The target was a molybdopterin synthase sulfur carrier subunit from Hypocreomycetidae: MSATAASTGQCTVLYFAAASSYTGRESETFPAPVPLAQLLAAVERRHPGIRARVLDSCLVTVNLDYVDVPQPGIDDAGVVIQAADEVAIIPPVSSG

The starting binder was a 118-residue nanobody: EVQLVESGGGLVQPGRSLTLSCAASGFTVGDHLVGWYRQAPGKQRELVAAILLGDIGYADSVKGRFTISRDNAKNSIYLQMNSLRPEDTALYYCAAAVRLGGEGRGYWGQGTQVTVSS

In silico complex, binder last:
């Protein structure tokens, strides 16, 4: 029996800089609602290797608000991404 | 302090063009994720366009019609809106994800109204 979601739909992931180069895309949609940790796992599943190349060092925004990026298998699952949310993957701009 | 001030909204006929401007202070637009969002009455706020360095993202509903640009010398971003439709009617917000001293926050302007009607 799956958990009932109050609202289902798609969220949009925006890829910037190295994330855009690695994925070959400006954006992608994923099912929502979904916790951020699970969303990032789904991104990694679609784009093998992206975690080590991009996600481990990136900043993440949800609707332009910076959010804590959960470490896989360690911290809480992070904020829950809702349908129609925009999640930006932002690799470091400078010496980061 | 971080400030974002939009301008350029107005009433235009369908098929016409309009340019929105956003003057930023307290941070450098060239180093941060900045963009435009819009909210129509009774709807959720949605992304229109965002720019970070040389990368640009657009909502599917505006691709090919809207162009975001950045002028680092004026610390400003712009939204060129072509082929406007009644469904583009909304309050348009300039917004930025700003990280100062290791802390990050989203900042929003007051919004500028765009109304597309004959």
């Amino acid at each position: 029996m799956s958990a009932t979601a109050a609202s289902t739909g798609q969220c949009t992931v925006l890829y910037f800089a190295a994330a855009s180069s690695y994925t070959g895309r400006e954006s992608e949609t994923f099912p929502a609602p979904v916790p951020l940790a699970q969303l990032l796992a789904a991104v990694e599943r679609r784009h093998p290797g992206i975690r080590a190349r991009v996600l481990d060092s990136c900043l993440v925004t949800v609707n332009l608000d910076y959010v804590d990026v959960p470490q896989p298998g360690i911290d809480d699952a992070g904020v829950v991404i809702q349908a129609a949310d925009e999640v930006a993957i932002i690799p470091p701009v400078s010496s980061g | 302090e971080v400030q974002l001030v939009e301008s350029g909204g107005g009433l235009v006929q369908p098929g016409r063009s309009l340019t929105l401007s956003c003057a930023a202070s307290g941070f450098t637009v060239g180093d941060h994720l900045v963009g435009w969002y819009r909210q129509a009455p009774g709807k959720q706020r949605e992304l229109v366009a965002a720019i970070l360095l040389g990368d640009i993202g657009y909502a599917d509903s505006v691709k090919g019609r809207f162009t975001i640009s950045r002028d680092n010398a004026k610390n400003s971003i712009y939204l060129q809106m072509n082929s406007l439709r009644p469904e583009d009617t909304a309050l348009y917000y300039c917004a930025a994800a700003v990280r100062l001293g290791g802390e990050g926050r989203g900042y929003w302007g007051q919004g500028t109204q765009v109304t597309v009607s004959s």

The site combined strands and loops. Binder Leu33, Leu47, Leu52 and Leu53 covered a hydrophobic surface that included target Leu14, Phe16, Ile90 and Val93, while CDR3 and framework residues met the target's Leu64–Tyr66 loop. Numbering is sequential along each chain and follows no antibody scheme. All structures and effects were computed, with none measured by experiment.

## Variant 1

This had aspartate in place of Gly30, arginine in place of Gly57 and proline in place of Gly104. Gly30 had no stable contact, and the other two only grazed target Glu26 and Tyr66, respectively. With these replacements, predicted binding appeared enhanced, and this became the baseline.

Arg57 packed against target Phe16 and Glu26, formed a salt bridge with Glu26 and hydrogen-bonded to the Tyr15 and Glu26 backbones. Pro104 rested on target Tyr66, though binder Trp108 left target Leu64. Adding side chains where glycine offered little surface probably helped.

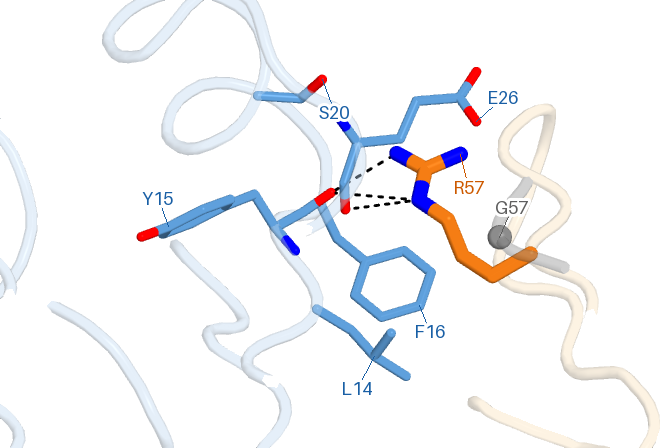
Arginine in place of Gly57, with the old residue gray, the new one orange and target residues, including Tyr15, Phe16 and Glu26, blue. Here and below, any dashes link polar atoms that lie close in one sampled model; the discussion ignores those that don't recur across predictions.

## Variant 2

Tyrosine went in place of Leu52, lysine in place of Arg99 and methionine in place of Gly106. On the target, Leu52 had touched Phe16 and Ile90, Arg99 had touched Leu59 and Tyr66, and Gly106's backbone had bonded to Asp65. The model estimated that binding fell sharply. No reliable binding geometry emerged, so contacts could not explain why.

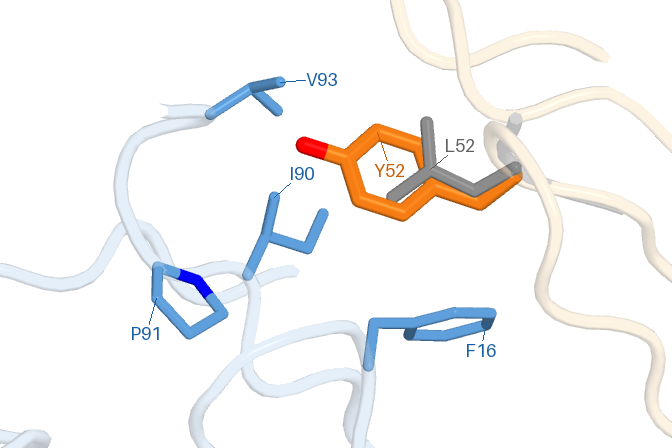
Tyrosine in place of Leu52, overlaid on the earlier pose near target Phe16 and Ile90.

## Variant 3

Phenylalanine in place of Gly35, tyrosine in place of Leu52 and valine in place of Leu53 changed residues that had, respectively, grazed target Leu64, covered Phe16 and Ile90, and touched Val93. They yielded a looser predicted binder.

Phe35 reached target Leu64, Val53 kept Val93, and Tyr52 added hydrogen bonds to the Pro91 and Val93 backbones. However, binder Leu33, Leu47 and Arg57 lost interactions, suggesting that the added bulk shifted the interface.

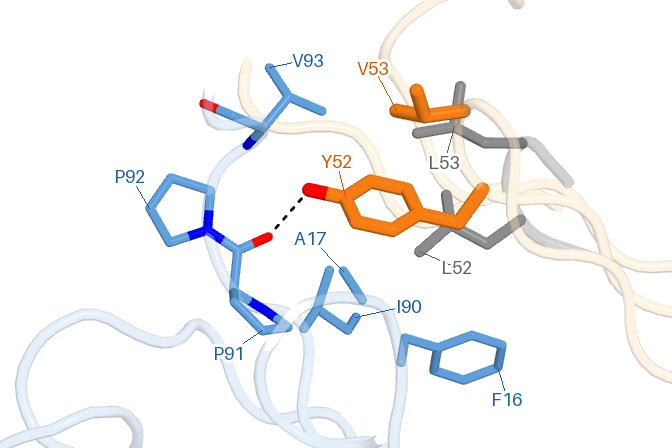
Tyrosine in place of Leu52 and valine in place of Leu53, near target Phe16, Ile90 and Val93.

## Variant 4

This put glycine in place of both Leu52 and Arg105, and leucine in place of Pro104. Leu52 had covered target Phe16 and Ile90, Pro104 had met Tyr66, and Arg105 had skimmed the Leu64 loop. Introducing them gave much looser predicted binding, with no dependable pose. Removing Leu52's hydrophobic side chain may have contributed.

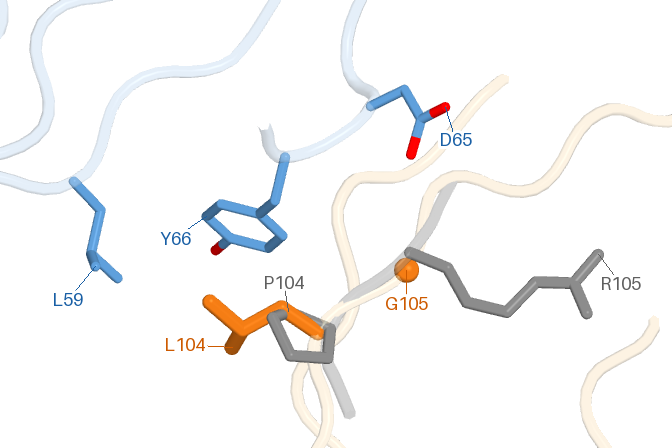
Leucine in place of Pro104 and glycine in place of Arg105, near target Asp65 and Tyr66.

## Variant 5

Here asparagine stood in place of Leu33, tyrosine in place of both Ile56 and Ala97, and valine in place of Arg105. Leu33 had touched target Phe16, Leu64 and Ile90, and Ala97 had touched Leu64 and Tyr66; the others made only glancing contact. The computed outlook was strongly negative, and the complex was uncertain. Lost hydrophobic packing or crowding near target Leu64 were plausible causes.

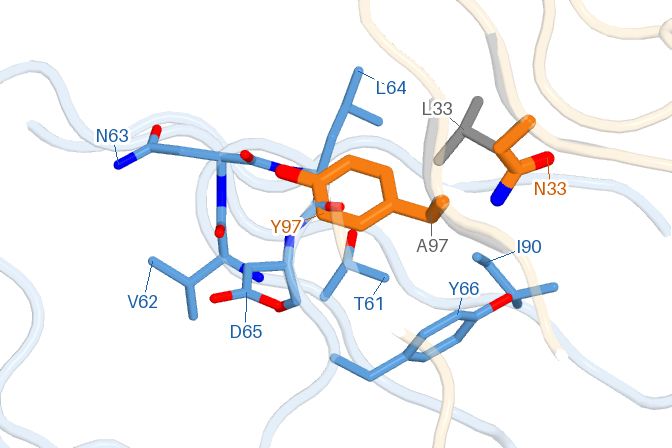
Tyrosine in place of Ala97 and asparagine in place of Leu33, overlaid on the earlier pose near target Leu64 and Tyr66.

## Variant 6

This had valine in place of Leu33, asparagine in place of Arg99, and tyrosine in place of both Arg57 and Arg105. Leu33 and Arg57 had shared target Phe16, Arg57 had held Glu26, Arg99 had lain on Leu59 and Tyr66, and Arg105 had brushed the Leu64 loop. In their presence, modelled binding appeared greatly diminished.

Val33 kept its contacts, but Tyr57 turned to target Leu14 and Ser27, Asn99 lost Tyr66, and binder Leu52 lost Ile90. These scattered losses probably added up.

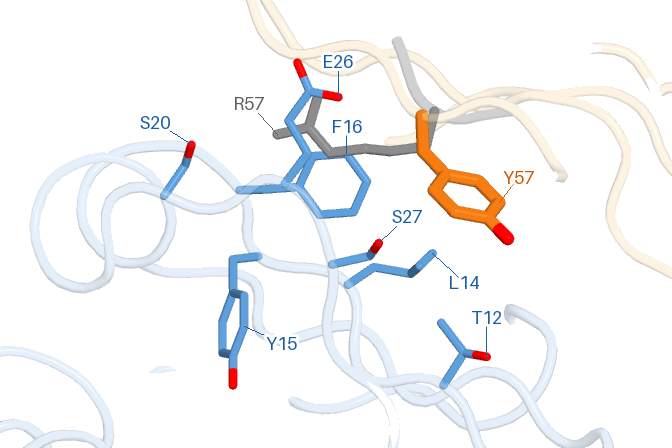
Tyrosine in place of Arg57, near target Leu14, Glu26 and Ser27.

## Variant 7

Lysine went in place of Leu33, isoleucine in place of Arg57 and phenylalanine in place of Ala95. Leu33 had spanned target Phe16, Leu64 and Ile90, Arg57 had paired with Glu26, and Ala95 had grazed Leu64. The model estimated a large loss of binding and could not place the binder reliably. Burying lysine's charge among hydrophobic residues was one possible cause.

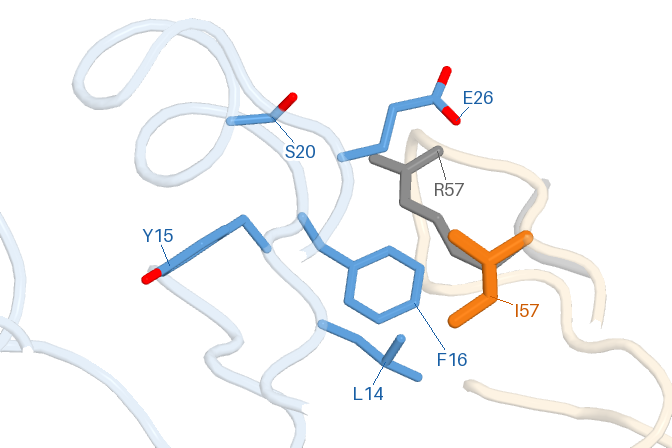
Isoleucine in place of Arg57, overlaid on the earlier pose near target Phe16 and Glu26.

## Variant 8

The replacements were glutamate in place of Asp55, phenylalanine in place of Arg57 and glycine in place of Pro104. Asp55 had contacted target Phe16 and Ala17, Arg57 had engaged Tyr15, Phe16 and Glu26, and Pro104 had met Tyr66. Together they yielded a looser predicted binder.

Glu55 preserved its contacts, Gly104 scarcely reached target Tyr66, and Phe57 touched only Leu14. Like tyrosine, phenylalanine seemed poorly shaped to reach target Phe16 and Glu26 from position 57.

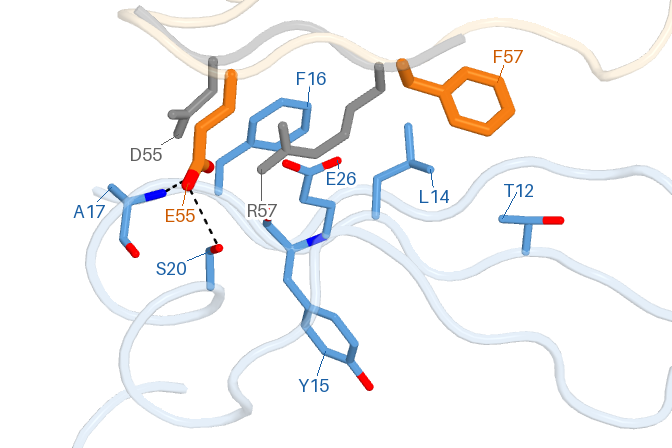
Phenylalanine in place of Arg57 and glutamate in place of Asp55, near target Leu14, Phe16 and Ala17.

## Variant 9

This put serine in place of Asp55 and isoleucine in place of both Arg57 and Glu103. Asp55 had bonded to target Ala17 and Arg57 to Tyr15 and Glu26, while Glu103 had no lasting contact. Introducing them gave tighter predicted binding and a new baseline.

Ser55 kept the backbone bond to target Ala17, Ile57 packed across Leu14, Phe16 and Glu26, and binder Trp108 regained Leu64. Ile103 made no stable contact. The salt bridge was therefore dispensable, perhaps because a compact aliphatic side chain suited this hydrophobic strand.

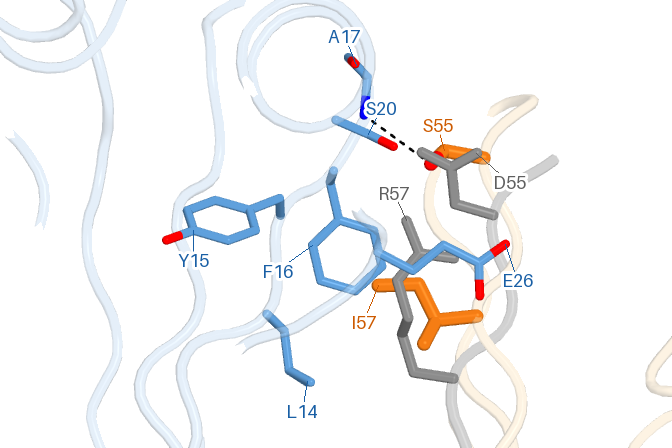
Isoleucine in place of Arg57 and serine in place of Asp55, near target Leu14, Phe16 and Ala17.

## Variant 10

Phenylalanine went in place of both Leu33 and Arg99, aspartate in place of Ile56 and methionine in place of Ala97. Ile56 had grazed target Glu26, and the others together had covered Phe16, Leu64 and Tyr66. The predicted outlook was strongly negative, with no credible pose. Larger residues at 33 and 97 may have crowded target Leu64.

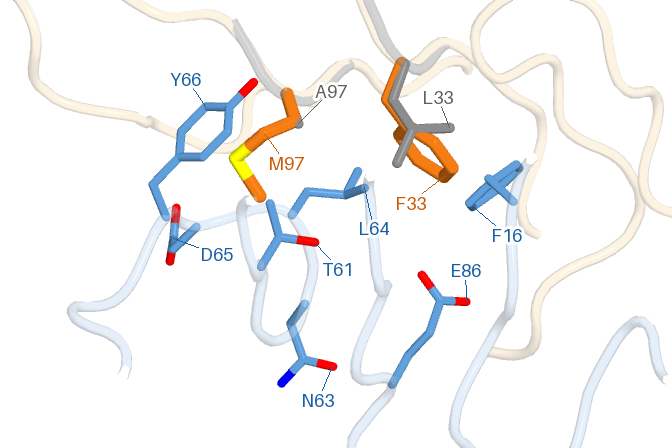
Phenylalanine in place of Leu33 and methionine in place of Ala97, overlaid on the earlier pose near target Phe16 and Leu64.

## Variant 11

This had asparagine in place of His32, alanine in place of Ile56 and methionine in place of Arg99. Only Arg99 had made firm contact, with target Tyr66. With these replacements, predicted binding appeared much weaker. The binder's placement was uncertain, and the old contacts offered no clear explanation.

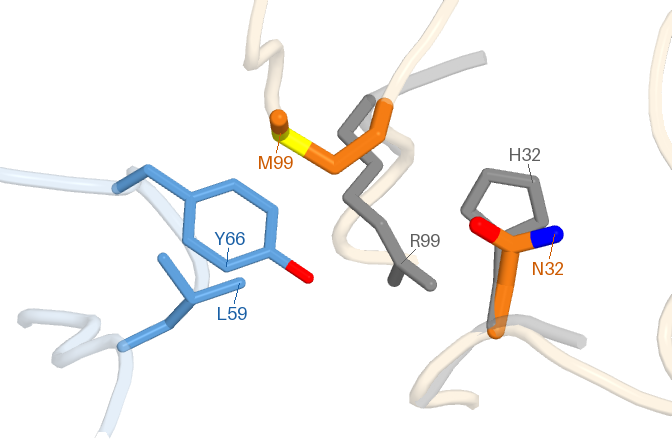
Methionine in place of Arg99 and asparagine in place of His32, with target Leu59 and Tyr66.

## Variant 12

Isoleucine went in place of Leu52, leucine in place of Ile57 and tyrosine in place of Ala97. The first two positions had shared target Phe16, while Ala97 had sat against Leu64 and Tyr66. The model estimated a steep drop in binding and found no convincing arrangement. Tyrosine's bulk was a natural suspect, although the subtler changes in branching could also have mattered.

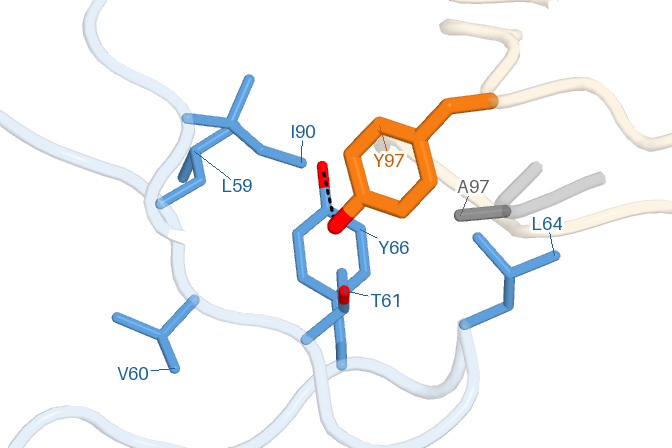
Tyrosine in place of Ala97, near target Leu64 and Tyr66.

## Variant 13

This put methionine in place of Ser55, glutamine in place of Ile56 and arginine in place of Pro104. Ser55 had contacted target Phe16 and Ala17, Ile56 had brushed Glu26, and Pro104 had met Tyr66. The set yielded a far looser predicted binder.

Met55 spread over target Tyr15, Phe16, Ser20 and Glu26 but lacked the Ala17 hydrogen bond, while the other positions kept their contacts. Extra packing apparently did not make up for that polar link.

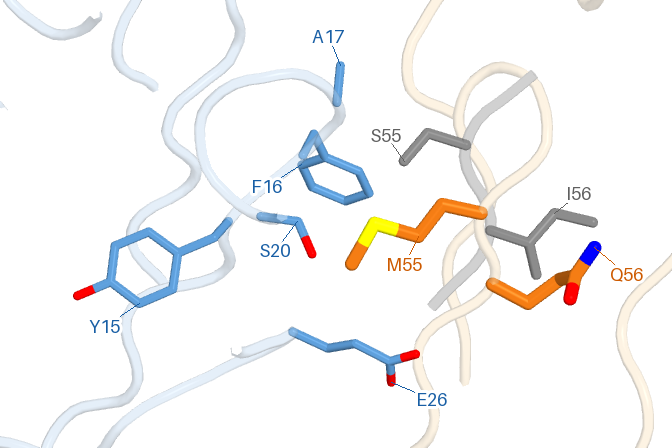
Methionine in place of Ser55 and glutamine in place of Ile56, near target Ala17 and Glu26.

## Variant 14

Serine stood in place of Gly54, isoleucine in place of Arg99 and glutamate in place of Ile103. Only Arg99 had a steady partner, target Tyr66. Introducing them gave much looser computed binding.

Ile99 touched target Leu59 and Tyr66, but hydrogen bonds from binder Tyr37 to target Glu86 and from the Ala97 backbone to target Tyr66 disappeared. The damage may thus have been indirect.

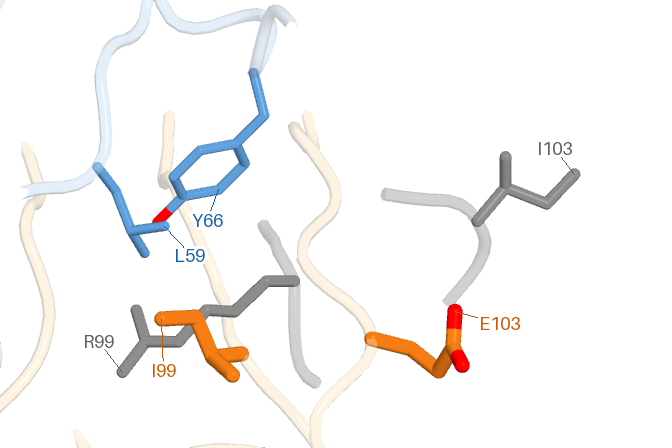
Isoleucine in place of Arg99 and glutamate in place of Ile103, with target Leu59 and Tyr66.

## Variant 15

This had threonine in place of Asp31, aspartate in place of Gly54, methionine in place of Arg99 and glycine in place of Pro104. The first two had no stable contacts, and the latter two had rested on target Tyr66. The predicted outlook was positive, and this became the baseline.

Met99 kept the packing on target Tyr66, and Gly104 formed a backbone-to-backbone hydrogen bond with it, though binder Ala97 lost its own bond there. Thr31 and Asp54 found no steady partners. Glycine's flexibility may have helped, but only in context, since it made no such bond in variant 8.

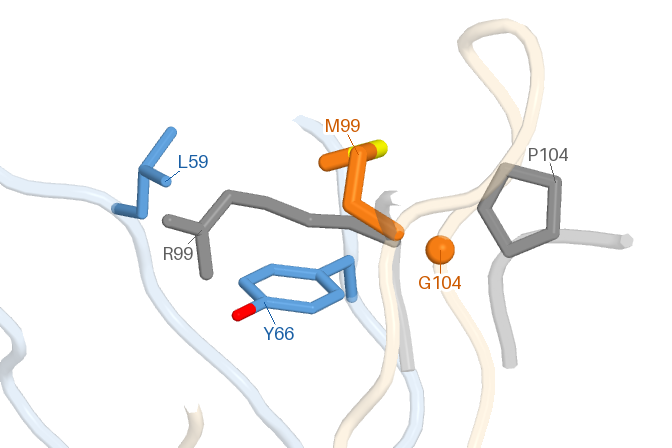
Methionine in place of Arg99 and glycine in place of Pro104, near target Leu59 and Tyr66.

## Variant 16

Valine went in place of both Ser55 and Ala97, isoleucine in place of Met99 and lysine in place of Gly106. Ser55 had bonded to target Ala17, and the others had held the Leu64–Tyr66 loop. In their presence, modelled binding appeared greatly diminished, with no trustworthy pose. Losing serine's hydroxyl and crowding the loop were both plausible causes.

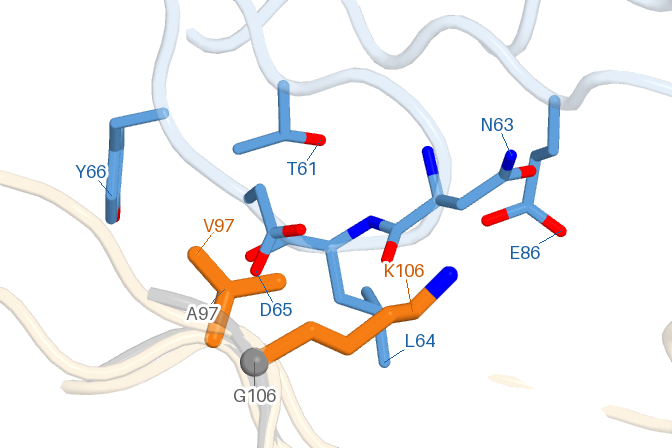
Lysine in place of Gly106 and valine in place of Ala97, overlaid on the earlier pose near target Leu64, Asp65 and Tyr66.

## Variant 17

This put phenylalanine in place of Tyr58 and valine in place of both Ala96 and Gly106. Tyr58's backbone had bonded to target Glu26, Ala96 had grazed Leu64, and Gly106's backbone had bonded to Leu64 and Asp65. The model estimated far weaker binding and left the geometry unresolved. A side chain at 106 may have obstructed the close approach of the backbones.

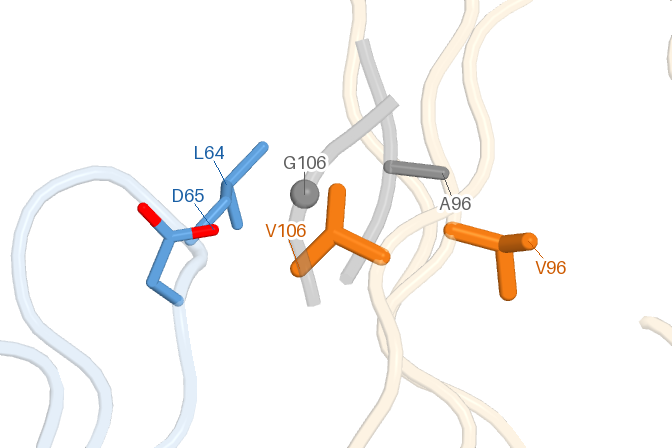
Valine in place of Gly106 and Ala96, near target Leu64 and Asp65.

## Variant 18

Phenylalanine went in place of Leu52, valine in place of Ser55 and lysine in place of Ile56. Leu52 had covered target Phe16 and Ile90, Ser55 had bonded to Ala17, and Ile56 had skimmed Glu26. These yielded a far looser predicted binder.

Phe52 additionally reached target Val93, but Val55 lacked the Ala17 bond and Lys56 had no stable partner. Binder Ala50 and Leu53 lost their packing, and Lys63 lost its salt bridge to target Glu26. The losses probably outweighed the new hydrophobic contacts.

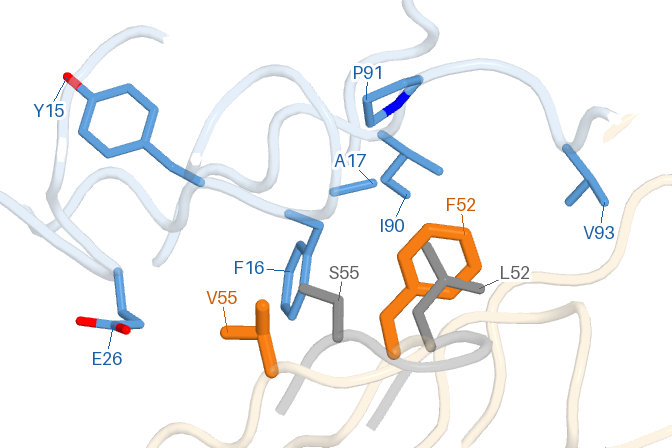
Phenylalanine in place of Leu52 and valine in place of Ser55, near target Phe16, Ala17 and Ile90.

## What the predictions favored

The best design was variant 15, with far better predicted binding than the start and a moderately confident interface. It carried Asp30, Thr31, Asp54, Ser55, Ile57, Met99 and Ile103, with position 104 back at glycine.

Its sequence was: EVQLVESGGGLVQPGRSLTLSCAASGFTVDTHLVGWYRQAPGKQRELVAAILLDSIIYADSVKGRFTISRDNAKNSIYLQMNSLRPEDTALYYCAAAVMLGGIGRGYWGQGTQVTVSS

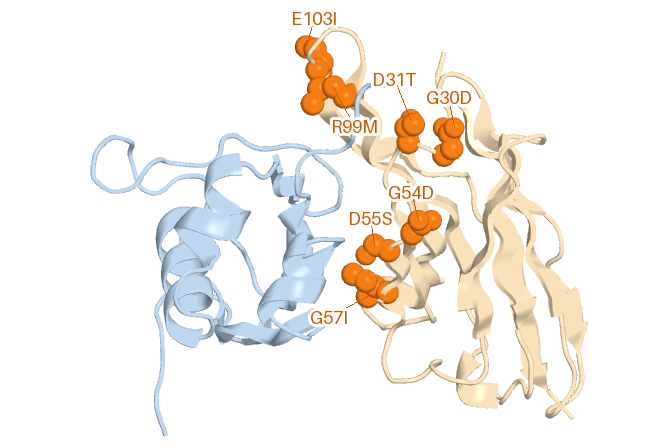
The final complex, with the target pale blue, the binder pale orange and side chains that differ from the start as orange spheres.

Replacements always came in groups, so preferences at single positions remain inferences. Around target Leu14, Phe16 and Ile90, the predictions favored medium-sized aliphatic side chains, namely binder Leu33, Leu52 and Ile57, beside a polar residue such as Ser55 that could bond to the target's Ala17 backbone. At the target's Leu64–Tyr66 loop, they favored small binder residues, Ala97 and Gly106, with packing from Tyr37, Met99 and Trp108 and, in the final context, a backbone bond from Gly104.

They disfavored aromatics at 52 or 57, nonpolar residues at 55 and added bulk at 97 or 106. Every variant that replaced Leu33 or Ile56 also fared far worse, although Ile56's faint contact did not explain why.